# Reading side-chain changes in a nanobody designed against SdpR

The target is the transcriptional repressor SdpR from Planctomycetia, though the sequence shown may be just one domain of it.

Target sequence: MKDQAEFQACAERLKALADPERLRILQVLFGGPCTVGEIAERLSEDIVKVSHHLSILRRGKIVLPTRQGRFIQYSIHPEVIPAELPTTDVAKIDFGCCHLDLKLEPRET

Starting nanobody (VHH): QLQLVESGGGLVQAGGSMRLSCAASRNIINIIMGWHRQAPGKQRELVAKILGDYIKYADSVKGRFTISRDNTKNTVYLQMNSLKVEDTAVYYCAAAQYYLAKRYWGQGTQVTVSS

The two are predicted to dock like this:
């Protein structure tokens, strides 16, 4: 049986995901690392709003910023990526105490 | 295509140190890099992984092993200190690109710790 501290950490991560815009941001990032500007462009969203949502996801350890020269790229945090890599049509997030599968829309190209 | 070449393995006395290197054929900045190991008769297990400033170690090696990278040389290192006989294994460099559902492995390098 999982202890209370483990459930508390899991609940906090789930709260960080409980927002439609944050789920849309994750969908973009499951396609690969992106800057704030790239995410905002892809979602047709205000860059300030995207930056705010990314800060929430970063504090929840769901995304990880990395510096590349003068730019910061965001990616899915390695701690929540399952050991067995998912297929390209299902995003899998593993919090240890629980996991979440997000169905990704197939890309038409 | 990503190619990984390990080096630095060999025989070492218990309590000793050894450094493994993994040279990648291209830029590794946004690639999850890591080391896995497989002892005889055991399943391959994660030893350490790194992306940017994020680092994770297996509990069995915490405090003894250090993963690092040099992005200008596309190289990842594993510094192994206070080696134990149970650290004997083939060590594999690994790379993961979660968004392409691809994982890459080197050919492995043997580390043997004698008592």
């Amino acid at each position: 049986m999982k202890d209370q501290a483990e459930f508390q950490a899991c609940a906090e991560r789930l709260k960080a995901l409980a927002d439609p815009e944050r789920l849309r941001i994750l969908q973009v990032l499951f396609g690969g690392p992106c800057t704030v500007g790239e995410i905002a462009e892809r979602l047709s969203e205000d860059i300030v709003k995207v930056s705010h949502h990314l800060s929430i996801l970063r504090r929840g350890k769901i995304v990880l910023p990395t510096r590349q020269g003068r730019f910061i790229q965001y990616s899915i945090h390695p701690e929540v990526i399952p050991a067995e890599l998912p297929t390209t049509d299902v995003a899998k997030i593993d919090f240890g105490c629980c996991h979440l599968d997000l169905k990704l829309e197939p890309r038409e190209t | 295509q990503l190619q990984l070449v390990e080096s630095g393995g060999g025989l070492v006395q218990a309590g000793g140190s050894m450094r493994l290197s993994c040279a990648a054929s291209r830029n590794i900045i946004n690639i999850i890099m890591g080391w896995h190991r497989q002892a005889p008769g055991k399943q391959r297990e994660l030893v350490a992984k790194i992306l940017g400033d994020y680092i994770k170690y297996a509990d069995s090696v915490k405090g003894r092993f250090t993963i690092s990278r040099d992005n200008t040389k596309n190289t990842v290192y594993l510094q192994m200190n206070s080696l134990k006989v149970e650290d004997t294994a083939v060590y594999y460099c690994a790379a993961a690109q979660y968004y392409l559902a691809k994982r890459y492995w080197g050919q492995g390098t043997q580390v043997t710790v004698s008592s």

Numbering is sequential along each chain and follows no antibody scheme. The site on the target spans helix residues L29, F30, G31, P78 and E79, strand residues L64, T66 to Q68, Q73, S75 and I76, and loop residues including G32, P33, H77, I81, A83 and L85. All structures and binding outcomes here are computed, with no experiment behind them.

Each trial is compared with the working design, the best so far, which begins as the starting nanobody.

## Trial 1: I to S at position 32

Q: What happens when serine replaces this CDR1 isoleucine?

A: Predicted binding is far weaker. The isoleucine rests against target P78, whereas the serine variant has no reliable placement. A small polar side chain probably cannot cover the nonpolar proline ring. Isoleucine stays.

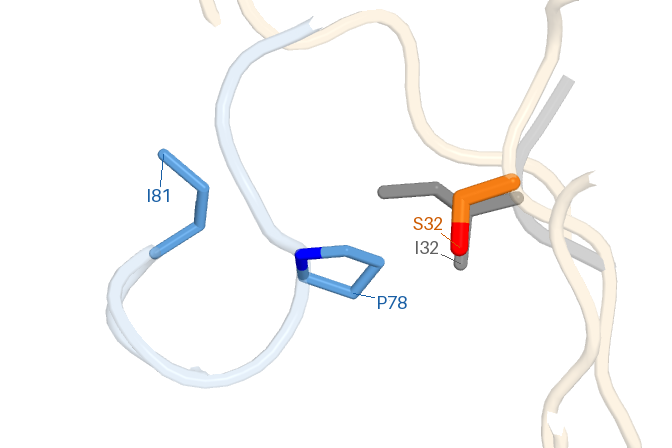
I to S at position 32 near target P78 and I81, with the old side chain gray, the new one orange and target residues blue. The close-ups each come from a single predicted structure, whose polar contacts are dashed; the discussion ignores those that don't recur across predictions.

## Trial 2: K to Y at position 49, Y to V at position 54

Q: How does CDR2 fare with a ring added at 49 and removed at 54?

A: The variant is a much poorer predicted binder and is set aside. Binder K49 normally hydrogen-bonds to the target's P78 backbone, while Y54 lies against target L64, H77, P78 and E79. The new arrangement is too uncertain to interpret, and neither change is isolated.

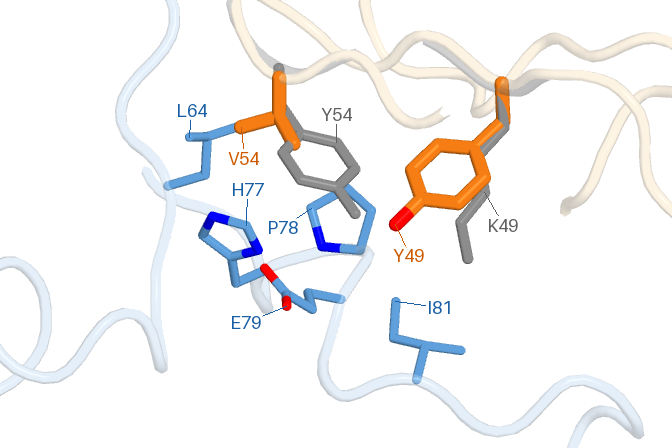
K to Y at position 49 and Y to V at position 54, overlaid on the earlier pose near target L64, P78 and E79.

## Trial 3: Y to L at position 54

Q: What does leucine alone do here?

A: By the model, binding is far less likely. Tyrosine's packing around target L64 and P78 gives way to a complex that cannot be placed confidently. Hydrophobicity alone seems insufficient, perhaps because this surface needs a flat ring. Tyrosine remains.

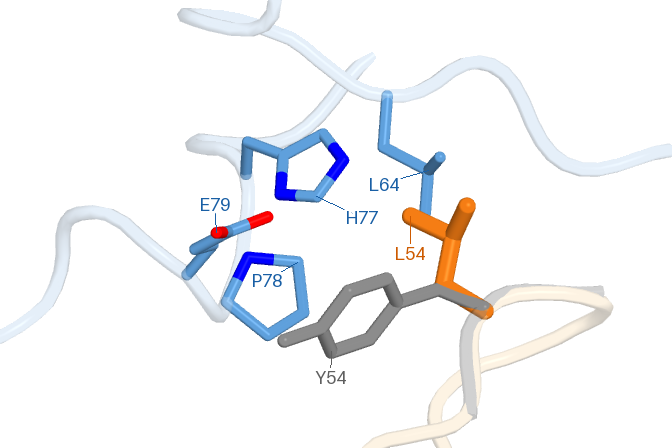
Y to L at position 54, overlaid on the earlier pose near target L64, H77, P78 and E79.

## Trial 4: I to T at position 29, I to V at position 32

Q: What follows from shortening these CDR1 isoleucines?

A: Predicted binding is about the same, and neither change is kept. Threonine only grazes target Q68, where isoleucine packs, but valine preserves the contact with target P78. Unlike serine, it is branched and nonpolar, which may suffice. Elsewhere, binder Y98 trades hydrogen bonds to the target backbone at L29 and I76 for bonding at K92 and packing against P86.

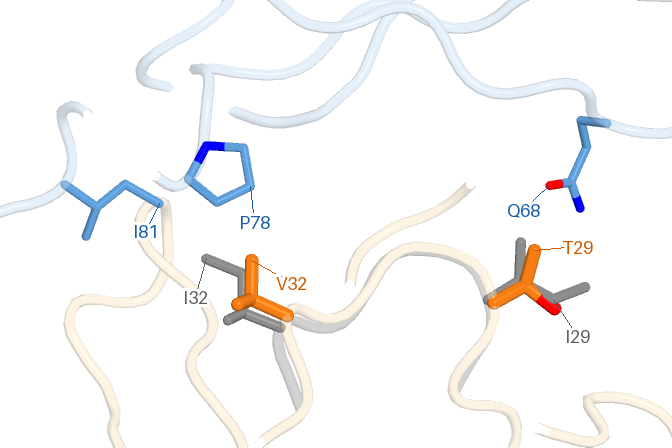
I to T at position 29 and I to V at position 32, with target Q68, P78 and I81.

## Trial 5: Y to W at position 99

Q: How does a larger ring fare at this CDR3 position?

A: Predicted binding is stronger, and W99 enters the working design. Either ring lies on target G31, G32 and P33. Glycines leave the backbone exposed, so the broader tryptophan plausibly covers this stretch more fully. The gain comes although binder N30 loses its hydrogen bond to target Q68.

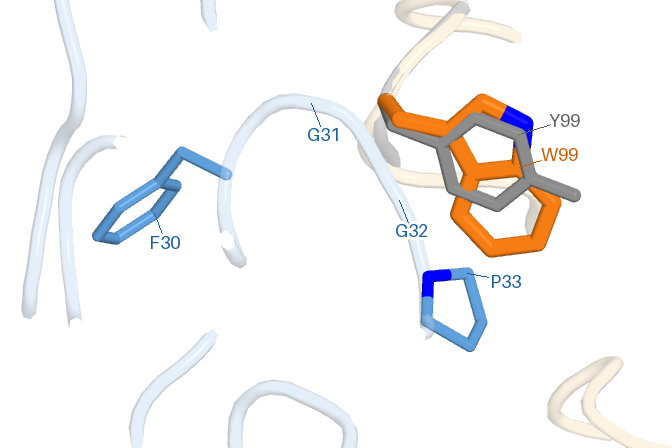
Y to W at position 99, with target G31, G32 and P33.

## Trial 6: Y to H at position 54, K to E at position 56

Q: What do a smaller ring and a reversed charge do in CDR2?

A: The pair is predicted to destabilize the complex and is dropped. Histidine still meets target L64, H77 and P78, but lacks tyrosine's packing and hydrogen bond with E79. At 56, a lysine that skims target E79 becomes a glutamate pressed against it. Charge repulsion and lost ring contact could each contribute.

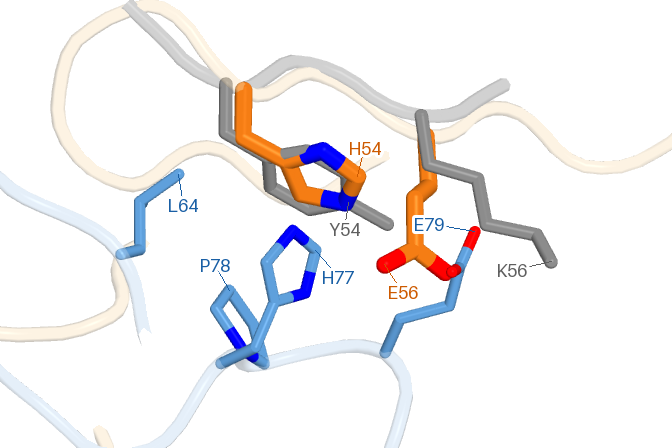
Y to H at position 54 and K to E at position 56, with target L64, P78 and E79.

## Trial 7: Y to W at position 54

Q: How does tryptophan compare with tyrosine here?

A: Computed binding hardly moves, so tyrosine stays. Tryptophan covers the same target residues without the hydrogen bond to E79, and binder K49 loses its bond to the target's P78 backbone. Aromatic coverage may matter more than these bonds.

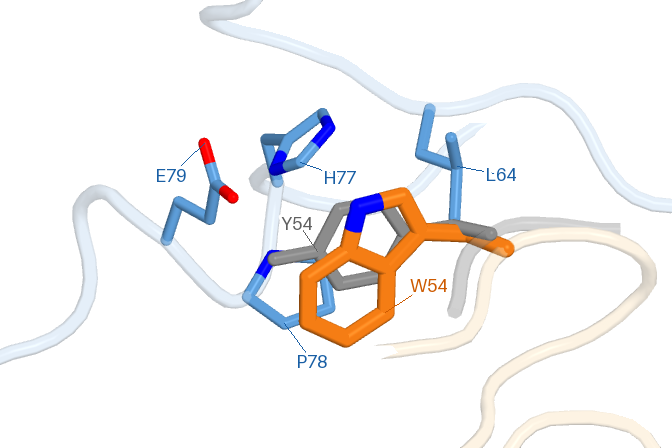
Y to W at position 54, with target L64, H77, P78 and E79.

## Trial 8: A to L at position 96

Q: What happens when this CDR3 alanine grows into leucine?

A: The change is computed to be favorable and is carried forward. Alanine scarcely reaches target L85, whereas leucine nestles against I81 and L85, probably burying more of that loop's nonpolar surface. Binder N30 also regains its hydrogen bond to target Q68.

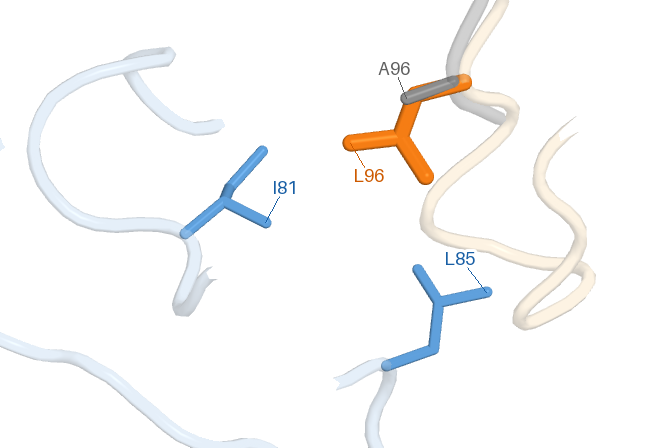
A to L at position 96, with target I81 and L85.

## Trial 9: Y to W at position 98

Q: What does another tryptophan do next to binder W99?

A: It makes a poorer predicted binder and is not kept. Tyrosine sits among target F30, S75, I76 and I81, hydrogen-bonding to the backbone of target L29 and I76. Tryptophan retains the packing and adds target P33, but loses the I76 bond. A hydroxyl can both donate and accept, while the indole NH only donates, which may explain the difference.

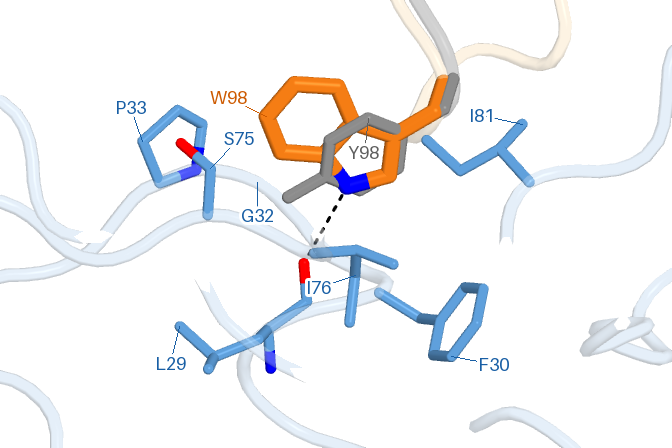
Y to W at position 98, with target L29, F30, P33, I76 and I81.

## Trial 10: R to K at position 103

Q: Does the kind of positive side chain matter here in CDR3?

A: Predicted binding is essentially unchanged, and arginine remains. Arginine bonds to the target's A83 backbone and leans on L85, while lysine merely brushes L85. Those contacts appear to contribute little.

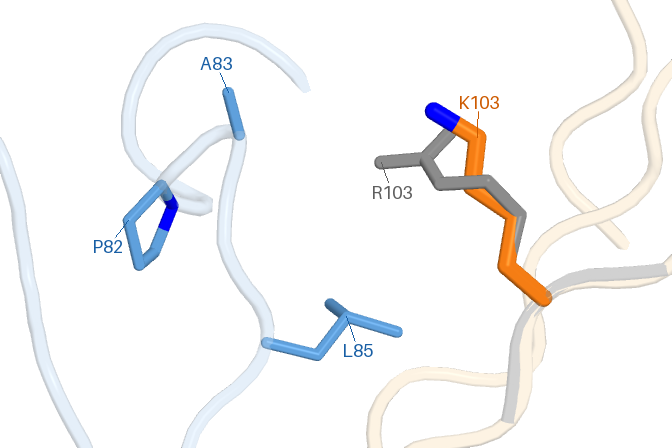
R to K at position 103, with target P82, A83 and L85.

## Trial 11: Y to F at position 54

Q: What is the effect of removing this hydroxyl?

A: The change is computed to be neutral, so the working design stands. Phenylalanine gives up the hydrogen bond to target E79 but keeps all the packing partners. Alongside the leucine and tryptophan results, this suggests that the large aromatic face is what counts.

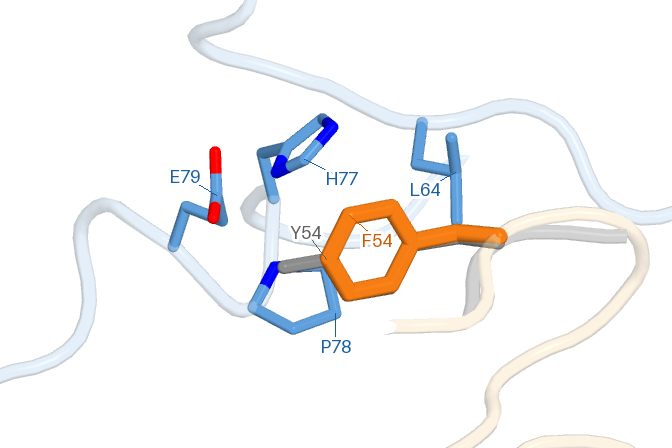
Y to F at position 54, with target L64, H77, P78 and E79.

## Trial 12: Y to H at position 98

Q: How does a smaller, more polar ring fare here?

A: The variant is far less likely to bind, by the model, and is discarded. Histidine holds no lasting target contact, forfeiting tyrosine's packing and backbone bonds, and binder R103 loses its bond to target A83. Histidine is probably too short and polar to settle among target F30, I76 and I81.

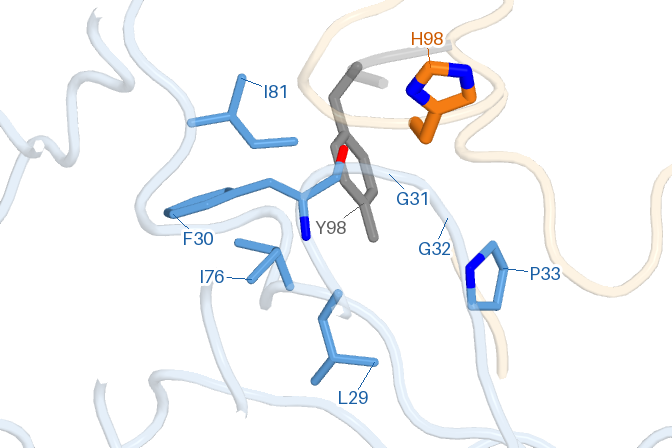
Y to H at position 98, with target L29, F30, I76 and I81.

## Trial 13: K to Y at position 49, Y to S at position 98

Q: What if CDR2 gains a tyrosine while CDR3 exchanges one for serine?

A: Predicted binding is much weaker, and neither change survives. No dependable arrangement emerges to replace the backbone bonds made by binder K49 and Y98. Losing the ring at 98 is a plausible cause, given the histidine result, but Y49 may share the blame.

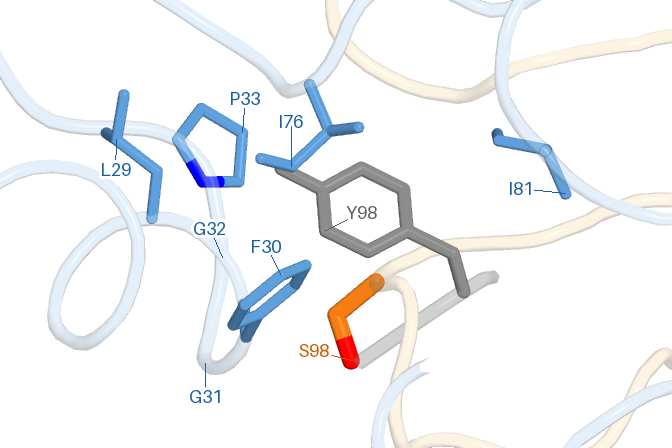
Y to S at position 98, with target L29, F30, I76 and I81.

## Trial 14: N to L at position 30, K to I at position 102

Q: What happens when these polar CDR1 and CDR3 residues become hydrophobic?

A: The pair is predicted to stabilize the complex, and both join the working design. Binder N30 touches target P33 and hydrogen-bonds to T66, Q68 and Q73, while leucine packs against all of them. Such packing may outweigh bonds that must compete with water. Position 102 only skims target L85 before and after, and binder L51 loses contact with target T66. The contacts point toward leucine, but neither change is tested alone.

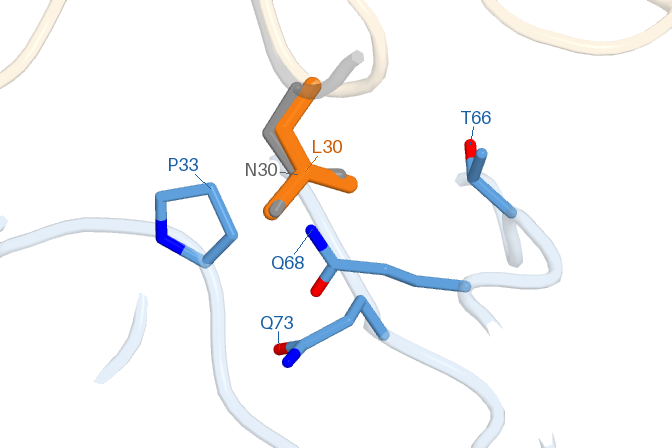
N to L at position 30, with target P33, T66, Q68 and Q73.

## Trial 15: K to M at position 49

Q: How does an uncharged chain of similar length compare with lysine?

A: Modelled binding stays level, and lysine is retained. Methionine lacks the hydrogen bond to the target's P78 backbone and makes only glancing contact there, so that bond seems dispensable.

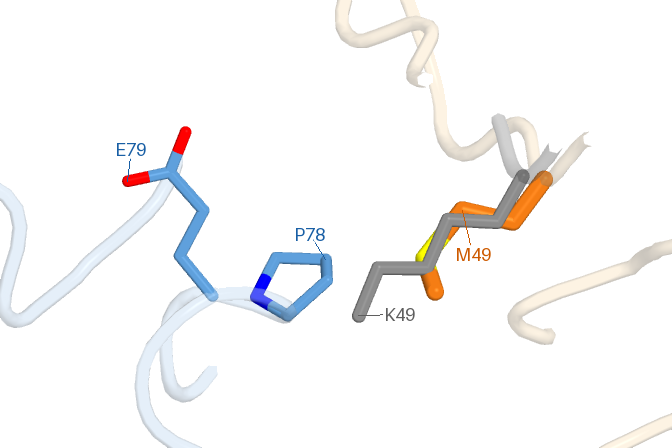
K to M at position 49, with target P78 and E79.

## Trial 16: I to M at position 32

Q: What does a longer, flexible hydrophobic chain do here?

A: Predicted binding is weaker, so isoleucine stays. Methionine still meets target P78, but binder K49 loses its backbone bond there. That loss is tolerated in other trials, so the contacts do not readily explain the result. A compact branched shape, as in isoleucine or valine, may fit better.

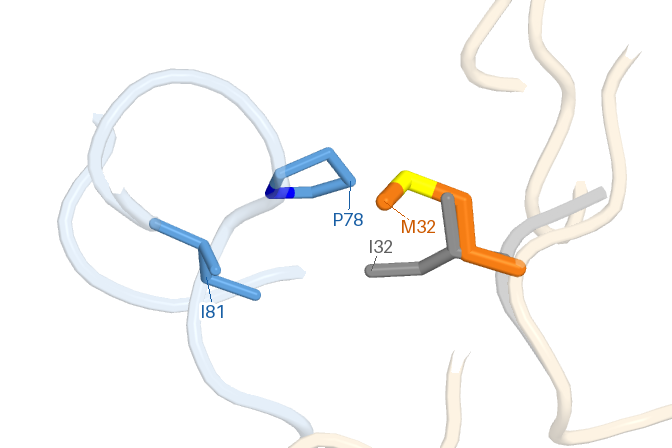
I to M at position 32, with target P78 and I81.

## Trial 17: Y to F at position 98, W to L at position 99

Q: What follows from trimming both CDR3 aromatics?

A: The combination is computed to be highly unfavorable and is rejected. Phenylalanine keeps only target F30, losing tyrosine's backbone bonds and its packing with I76 and I81. Leucine leaves tryptophan's place on target G31 to P33 for F30 and I81. The loop appears to reseat, though the cost cannot be assigned to either change.

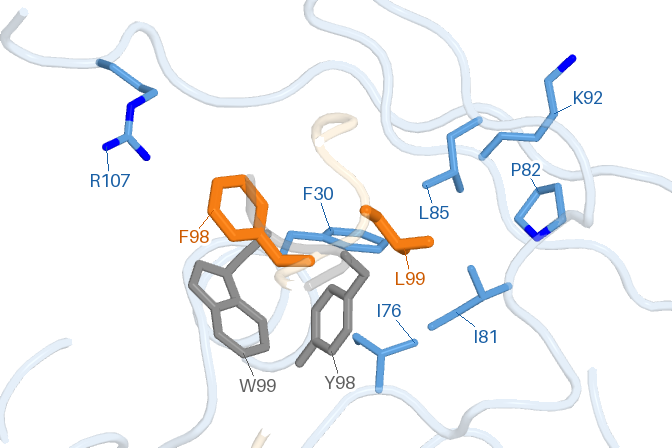
Y to F at position 98 and W to L at position 99, with target F30, I76 and I81.

## Trial 18: Y to M at position 98, W to R at position 99

Q: How do flexible chains compare with these rings?

A: This is a poorer predicted binder, so both rings remain. Methionine touches target F30 and I81 without tyrosine's backbone bonds. Arginine keeps target G31, loses G32 and P33, and forms a salt bridge with target E108. The new charge pair apparently cannot repay the losses.

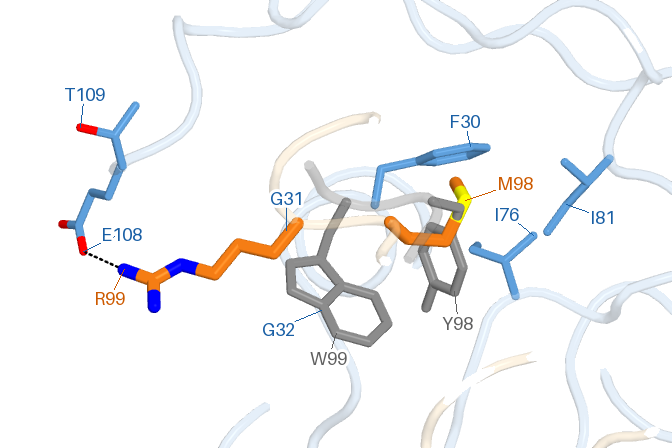
Y to M at position 98 and W to R at position 99, with target F30, G31, I81 and E108.

## Trial 19: L to F at position 30, R to E at position 103

Q: What do a ring in CDR1 and a reversed charge in CDR3 do together?

A: The model makes binding less likely, and neither is adopted. Phenylalanine keeps leucine's contacts with target T66, Q68 and Q73 but misses P33. Glutamate lacks arginine's bond to the target's A83 backbone and hardly reaches L85. Either a poorer fit or the negative charge could be responsible.

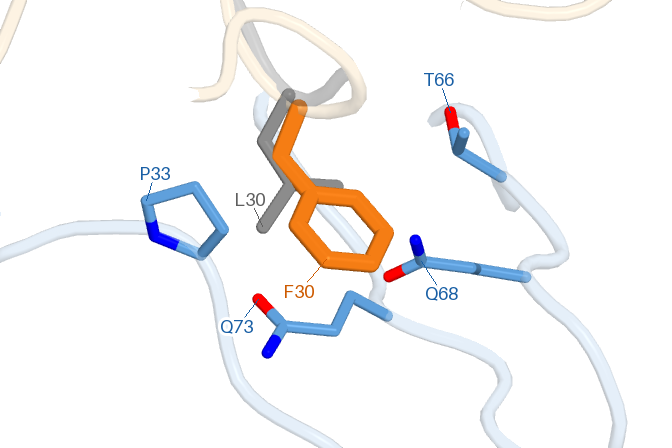
L to F at position 30, with target P33, T66, Q68 and Q73.

## The final design and what SdpR wants

The best design overall is that of trial 14, combining Y to W at position 99, A to L at position 96, N to L at position 30 and K to I at position 102. It is a far better predicted binder than the start, with a confidently modelled interface.

Final sequence: QLQLVESGGGLVQAGGSMRLSCAASRNIILIIMGWHRQAPGKQRELVAKILGDYIKYADSVKGRFTISRDNTKNTVYLQMNSLKVEDTAVYYCAALQYWLAIRYWGQGTQVTVSS

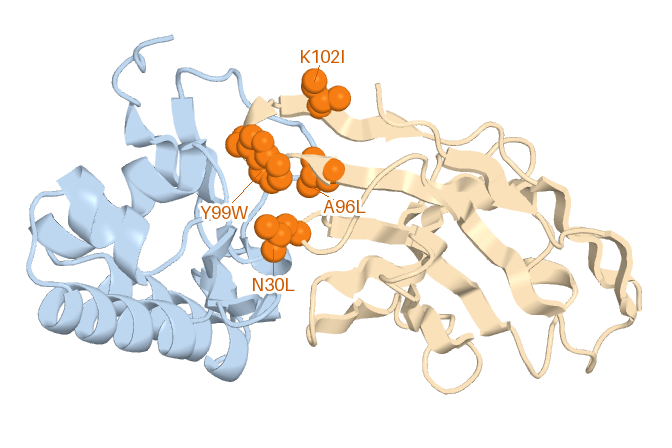
The whole final complex, with the target pale blue, the binder pale orange and side chains that differ from the start as orange spheres.

The predictions favor an interface carried by aromatic and nonpolar side chains. In CDR3, they favor tyrosine at 98, packed among target F30, I76 and I81 and within reach of the backbone, tryptophan at 99 over target G31 to P33, and leucine at 96 against target I81 and L85. Around target P78, they favor a large aromatic at binder position 54 (tyrosine, phenylalanine or tryptophan) and a compact branched hydrophobic residue at 32. Leucine at 30, tested together with isoleucine at 102, suits target P33 and the neighboring strands.

Binder positions 49 and 103 tolerate methionine and lysine, respectively, and K56 ends in a salt bridge with target E79. The predictions argue against replacing Y98, against leucine at 54, and against serine or methionine at 32. Glutamate at 56 or 103, tyrosine at 49, phenylalanine at 30 and nonaromatic residues at 99 also call for caution, though each appears only alongside another change.